Changing a nanobody against a Veillonella phage protein

The target is a phage protein from Veillonella, or possibly one domain of it. The binding site spans several helices and neighboring loops, and mixes hydrophobic side chains with acidic and basic ones. The binder is a nanobody of 113 residues.

Target sequence: MKKIECNYFGQGQYIYFNISRLAQLEQAIGVKAMELITTVPGLTELLHAFSIGLAHEQRQTPNWYANRIDELLEEGVTFDELSTVVLKALIGSGLLGKKAYAMAFPDEAVESDNEEVKN

Starting nanobody: DVQLQASGGGSVQAGGSLRLSCVASQNLDRNWILGWYRQVPGSQRERVALIFGEFAAYAGSVEGRFTISRDNAKNSIYLQMNNLKPEDSAVYYCRADDKGSYWGQGTQVTVSS

In silico complex, binder last:
Amino acid sequence: MKKIECNYFGQGQYIYFNISRLAQLEQAIGVKAMELITTVPGLTELLHAFSIGLAHEQRQTPNWYANRIDELLEEGVTFDELSTVVLKALIGSGLLGKKAYAMAFPDEAVESDNEEVKN
Amino acid sequence: DVQLQASGGGSVQAGGSLRLSCVASQNLDRNWILGWYRQVPGSQRERVALIFGEFAAYAGSVEGRFTISRDNAKNSIYLQMNNLKPEDSAVYYCRADDKGSYWGQGTQVTVSS
């Protein structure tokens, strides 16, 4: 999986999803993770994604993230910017297979047999 | 700041095709999520397609009919729209996301029955 830099909730933090975290997320929001990739996530989905994907940095509830996002919005951070971080982490989870991962993160796939893709 | 210019909108009969273009003012960064959004007056913008690196994903309502692509040499992203339906009528916007959001101006697509 790919760790995505996420400084919104603490400096030097990374958000990521492995299979266990994806399963927790899907159970918490009632939709498949692929749905979050193909559409704009709703507020509830985003809060659970941060709570689960940052659990190794800090163990915080979705409501804690909601309060922090209120402060970020007042500072001029947009919902779209927050969603982008989660979207990259979901794509970087490997859920969509090695080929999709290599298409999204070609530098991470430098040992791949797919050398012609770099053009 | 990145500037985006969208074009290629117009009027077409149902079942027809259009190709939207969006030119960036600088080289496209592979760390950007590039996308096409659409908006009907009085509604929120919805994402219809995204591309991140070479990975592409689509809203269910356009999957199989729309194709997003990029041309890094021309600093451009494209939306090929096939088998257009009246419900595809909207203002279409391109967007680039990384640490901030950069939006193009809209281009109107109108699909007649």

Residues are numbered sequentially along each chain, not by an antibody scheme. Nothing here was measured: all structures and binding effects are computational predictions.

At the start, the binder's CDR2 loop lays F52 and F55 against a hydrophobic patch around target I91. Binder R30, R95 and D98 form salt bridges with target D107, D80 and K88, respectively. Each mutant is made from the working design, the best so far, and compared with it.

The first mutant swaps F to W at position 52 and R to F at position 95, which is predicted to hurt binding badly. The larger ring at 52 keeps target K88, I91 and F105 but loses A104, while binder F95 cannot replace the salt bridge to target D80. Either swap could be responsible, and neither is kept.

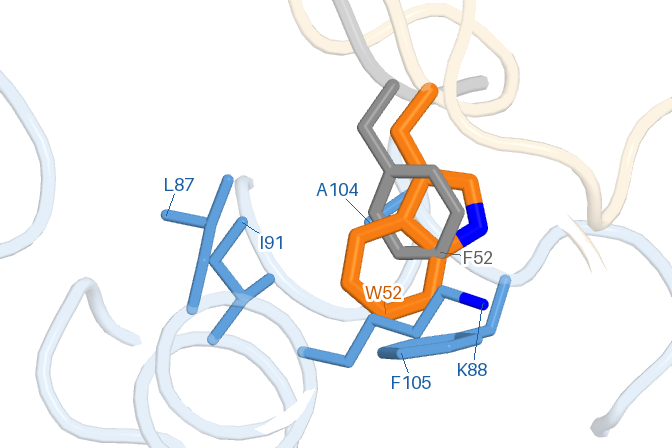
F to W at position 52 near target K88, I91, A104 and F105, with the old side chain gray, the new one orange and target residues blue. Each close-up shows one of several predicted models, with close polar atoms joined by dashes; the text follows the consensus of the predictions, so the two can differ.

The variant with L to V at position 50 and R to H at position 95 is predicted to bind better. Both swaps give up direct contact: V50 leaves target L87 and only grazes I37, and H95 loses the salt bridge to target D80. Elsewhere, binder Y37 and R47 settle against target V40 and T39, and binder D97 gains a hydrogen bond to target T84. Smaller side chains may let neighbors seat better. This becomes the working design.

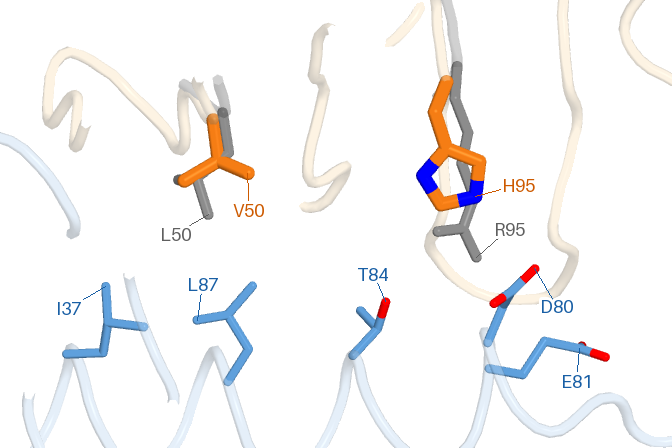
L to V at position 50 and R to H at position 95, near target I37, L87 and D80.

A mutant with F to W at position 52 and H to F at position 95 should bind far less avidly than the working design. Binder W52 again loses target A104, F95 only brushes target T84, and binder N31 loses its backbone hydrogen bond to target K88. The working design stands.

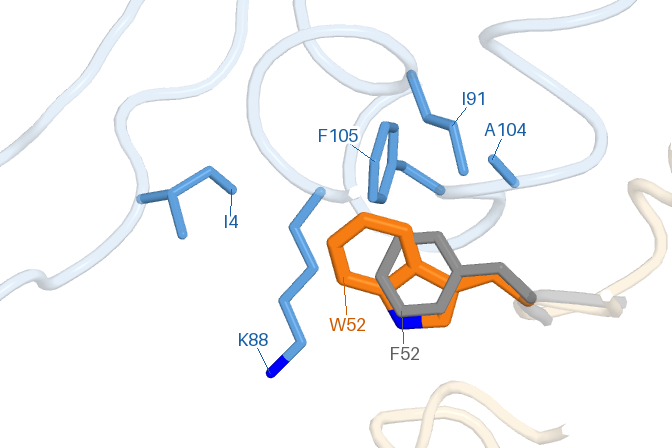
F to W at position 52, beside target K88, I91, A104 and F105.

Swapping V to L at position 50 and F to W at position 52 sharply weakens predicted binding. L50 merely restores the starting residue, while W52 once more loses target A104. Since tryptophan fares poorly with different partners, its bulk probably suits this spot less well than phenylalanine.

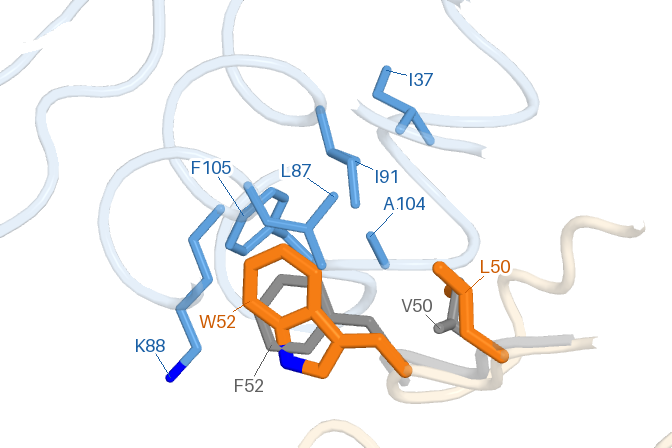
V to L at position 50 and F to W at position 52, near target I37, L87, I91 and F105.

The variant with F to W at position 52 and G to Y at position 53 is expected to bind much worse. Binder G53 lay lightly against target M103 and A104, but the mutant has no reliable pose for comparison. With W52 present, this says little about tyrosine itself.

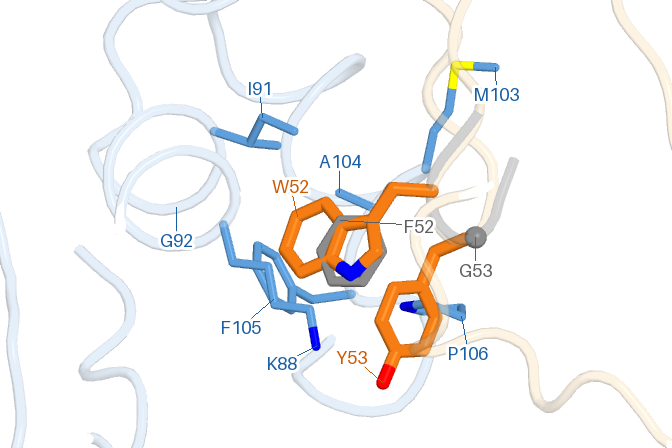
F to W at position 52 and G to Y at position 53, laid onto the earlier pose near target I91, M103, A104 and F105.

With F to D at position 55 and K to R at position 99, the binder should hold the target far less avidly. No dependable pose emerges. Binder F55 was nestled among target I91, L96, A100, M103 and A104, where burying a charge would be costly. That seems a likelier cause than the conservative swap at 99, which hardly reached target E81.

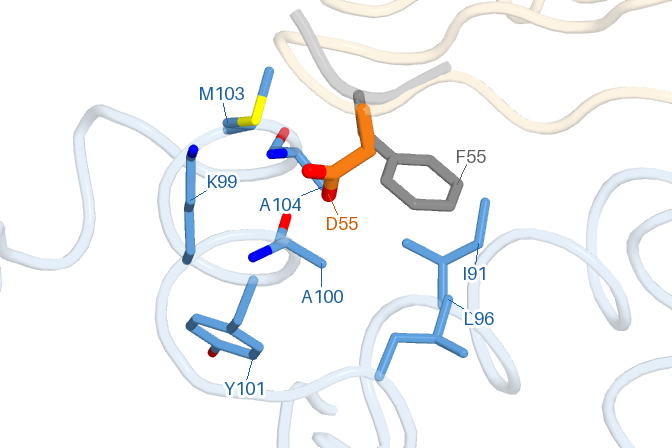
F to D at position 55, laid onto the earlier pose among target I91, L96, M103 and A104.

Swapping F to L at position 55 and G to D at position 100 is also computed to hurt binding greatly. Leucine stays in the hydrophobic patch but no longer reaches target L96. Binder G100 made a backbone hydrogen bond to target E81, whereas D100 puts a negative charge beside that acid. Poorer filling and repulsion may both contribute.

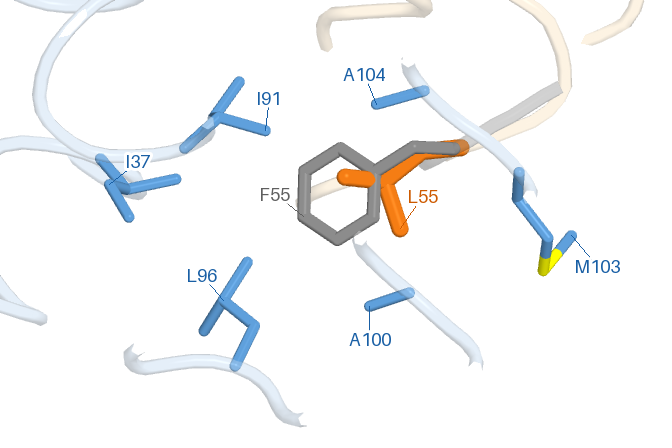
F to L at position 55, among target I37, I91, L96 and M103.

The variant with E to I at position 54 and D to N at position 97 binds much worse in the prediction. Binder E54 had paired its backbone with that of target M103, and D97 had hydrogen-bonded to target T84. The mutant cannot be placed with confidence, so the cause stays unclear.

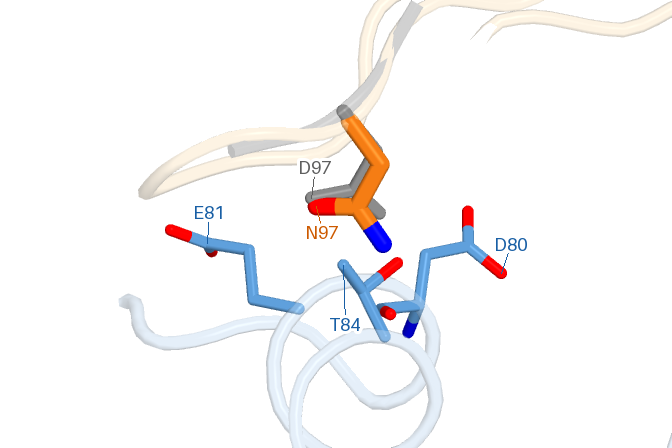
D to N at position 97, laid onto the earlier pose near target D80, E81 and T84.

A mutant with F to L at position 52 and F to I at position 55 should bind far less avidly. The pose shifts: L52 loses target A104 and F105, and I55 keeps only target I91 of its old partners while picking up G92. Hydrophobicity alone seems insufficient without the broad phenyl rings.

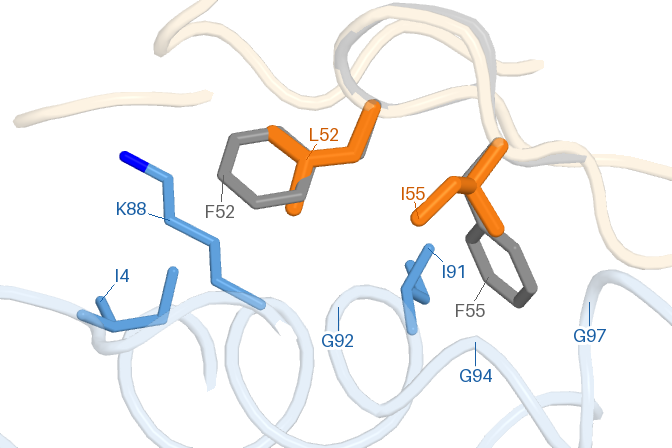
F to L at position 52 and F to I at position 55, with the old binder laid onto the new pose near target K88, I91 and G92.

Swapping R to S at position 30 and K to P at position 99 causes a large drop in predicted binding, and leaves the pose uncertain. Serine cannot reproduce the salt bridge from binder R30 to target D107, and proline may distort the CDR3 loop.

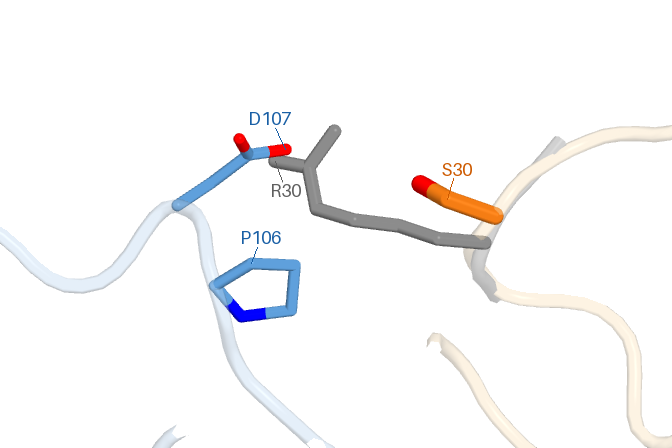
R to S at position 30, beside target P106 and D107.

The variant with E to W at position 54 and G to H at position 100 is predicted to bind much worse. Both original residues made backbone hydrogen bonds, to target M103 and E81 respectively. The new rings might disturb these, but there is no trustworthy pose to confirm it.

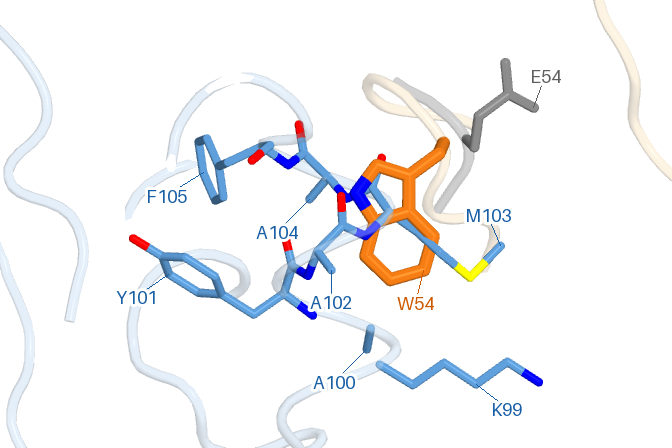
E to W at position 54, laid onto the earlier pose near target M103, A104 and F105.

A mutant with G to F at position 53 and G to R at position 100 should bind far less avidly. It adopts a different pose, in which F53 leans on target K2 and R100 finds no steady partner, losing the glycine's bond to target E81. The working design is unchanged.

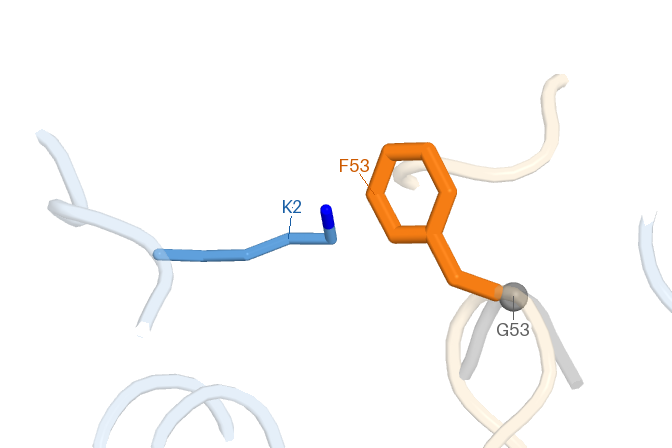
G to F at position 53, with the old binder laid onto the new pose beside target K2.

Swapping H to F at position 95 and D to S at position 97 is predicted to help binding. F95 rests against target D80, which histidine only grazed, and S97 keeps the hydrogen bond to target T84. Serine also removes a negative charge near target D80 and E81, which may ease repulsion. The earlier mutants with F95 also carried W52, so they did not rule it out. Both swaps enter the working design.

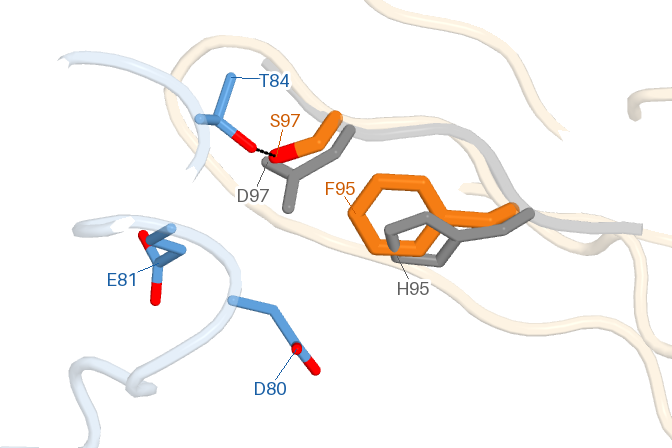
H to F at position 95 and D to S at position 97, near target D80, E81 and T84.

The variant with R to K at position 30 and I to R at position 33 is expected to bind much worse, and yields no reliable pose. Lysine preserves the charge facing target D107. Arginine at 33 is the likelier problem, since it puts a positive charge where isoleucine lay against target T84, L87 and the positive K88.

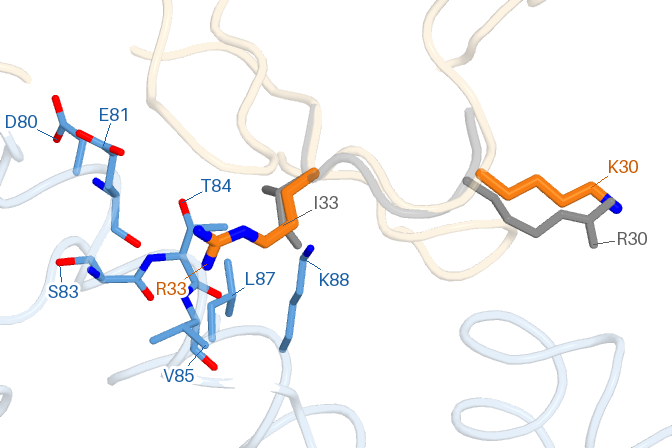
R to K at position 30 and I to R at position 33, laid onto the earlier pose near target T84, L87 and K88.

A mutant with Y to L at position 58 and S to T at position 97 should bind far less avidly. Either residue at 58 only skims target T38. T97 still hydrogen-bonds to target T84 but sits less snugly, and binder F95 loses target D80. Other contacts form, however, so these changes do not readily explain so large a drop.

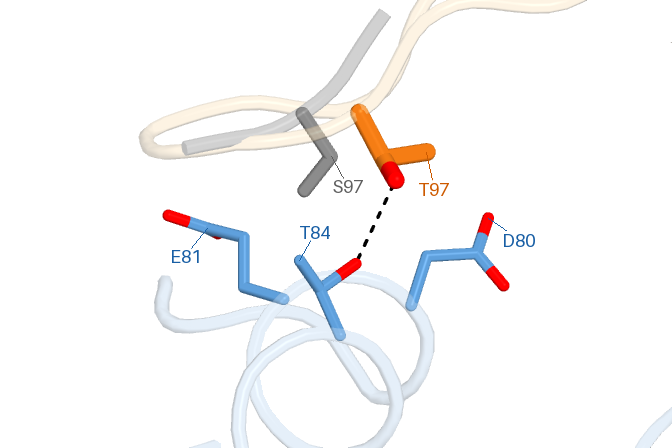
S to T at position 97, near target D80, E81 and T84.

Swapping G to Y at position 53 and G to R at position 100 improves predicted binding. Y53 reaches target K2 and F105, and R100 forms a salt bridge with target E81. Binder E54 moves its backbone pairing from target M103 to A104. The similar pair with F53 fared poorly, so the difference may lie in tyrosine's hydroxyl or in the F95 and S97 now present. This becomes the working design.

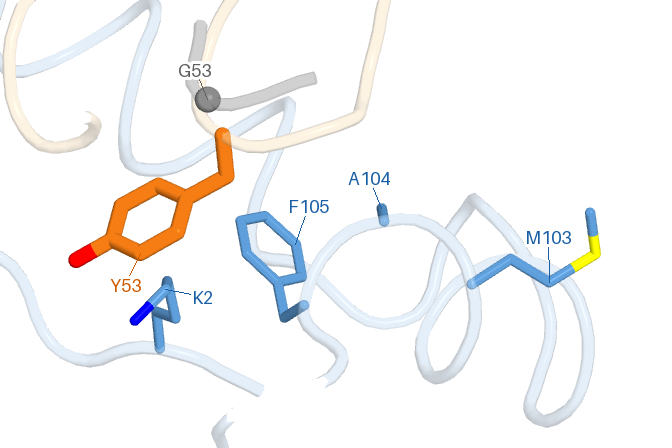
G to Y at position 53, near target K2, M103, A104 and F105.

The variant with F to Y at position 55 and F to S at position 95 is predicted to bind much worse. The pose shifts, and Y55 leaves target I37 and L96 to hydrogen-bond with the backbone of target M1. S95 loses target D80. The hydroxyl at 55 may be ill suited to the hydrophobic patch, though losing the ring at 95 could also matter.

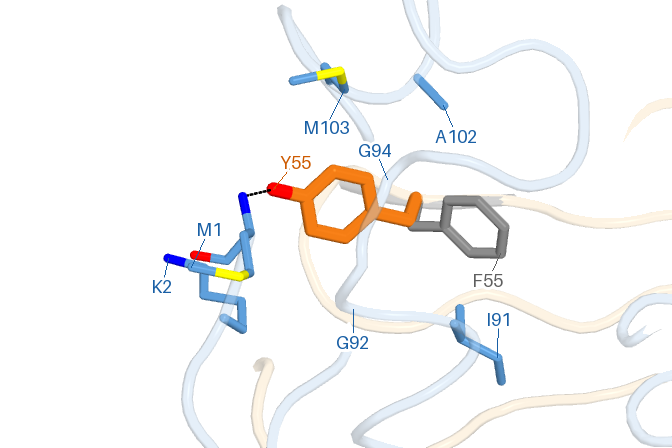
F to Y at position 55, with the old binder laid onto the new pose near target M1, K2 and I91.

A mutant with V to A at position 50 and R to L at position 100 should bind far less avidly. In a different pose, A50 just brushes target I91 instead of I37 and L87. L100 touches target E81 but cannot pair with its charge, a plausible part of the loss. Neither swap is kept.

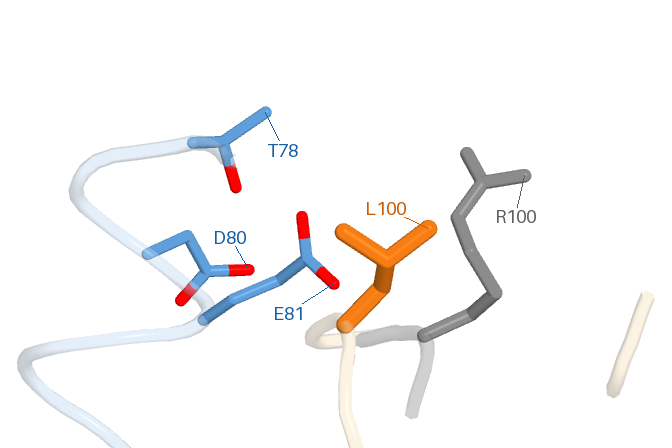
R to L at position 100, with the old binder laid onto the new pose near target T78, D80 and E81.

The best design overall carries V50, Y53, F95, S97 and R100. It is predicted to bind far better than the start, with a confidently modelled interface.

Final nanobody: DVQLQASGGGSVQAGGSLRLSCVASQNLDRNWILGWYRQVPGSQRERVAVIFYEFAAYAGSVEGRFTISRDNAKNSIYLQMNNLKPEDSAVYYCFASDKRSYWGQGTQVTVSS

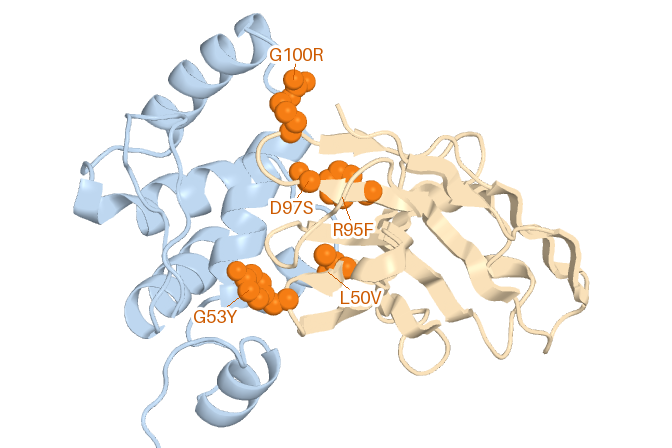
The final complex, with the target pale blue, the binder pale orange and side chains that differ from the start as orange spheres.

Against this target, the predictions favor phenylalanine at binder positions 52 and 55, covering the hydrophobic patch around target I91. Next to them, they favor Y53 against target K2 and F105, E54 pairing with the target backbone, a compact V50, and a hydrophobic I33 against target L87. Along target D80, E81 and T84, they favor F95, a small neutral hydrogen-bonding residue at 97 and a positive R100, as a combination. Binder R30 and D98 retain salt bridges to target D107 and K88, and binder Y37 and R47 hold the loop around target T39.

The predictions disfavor tryptophan at 52, smaller or more polar replacements for either CDR2 phenylalanine, an acid beside target E81 and a positive residue at 33. Because every swap came with a partner, these preferences are inferences, and they may depend on the surrounding residues.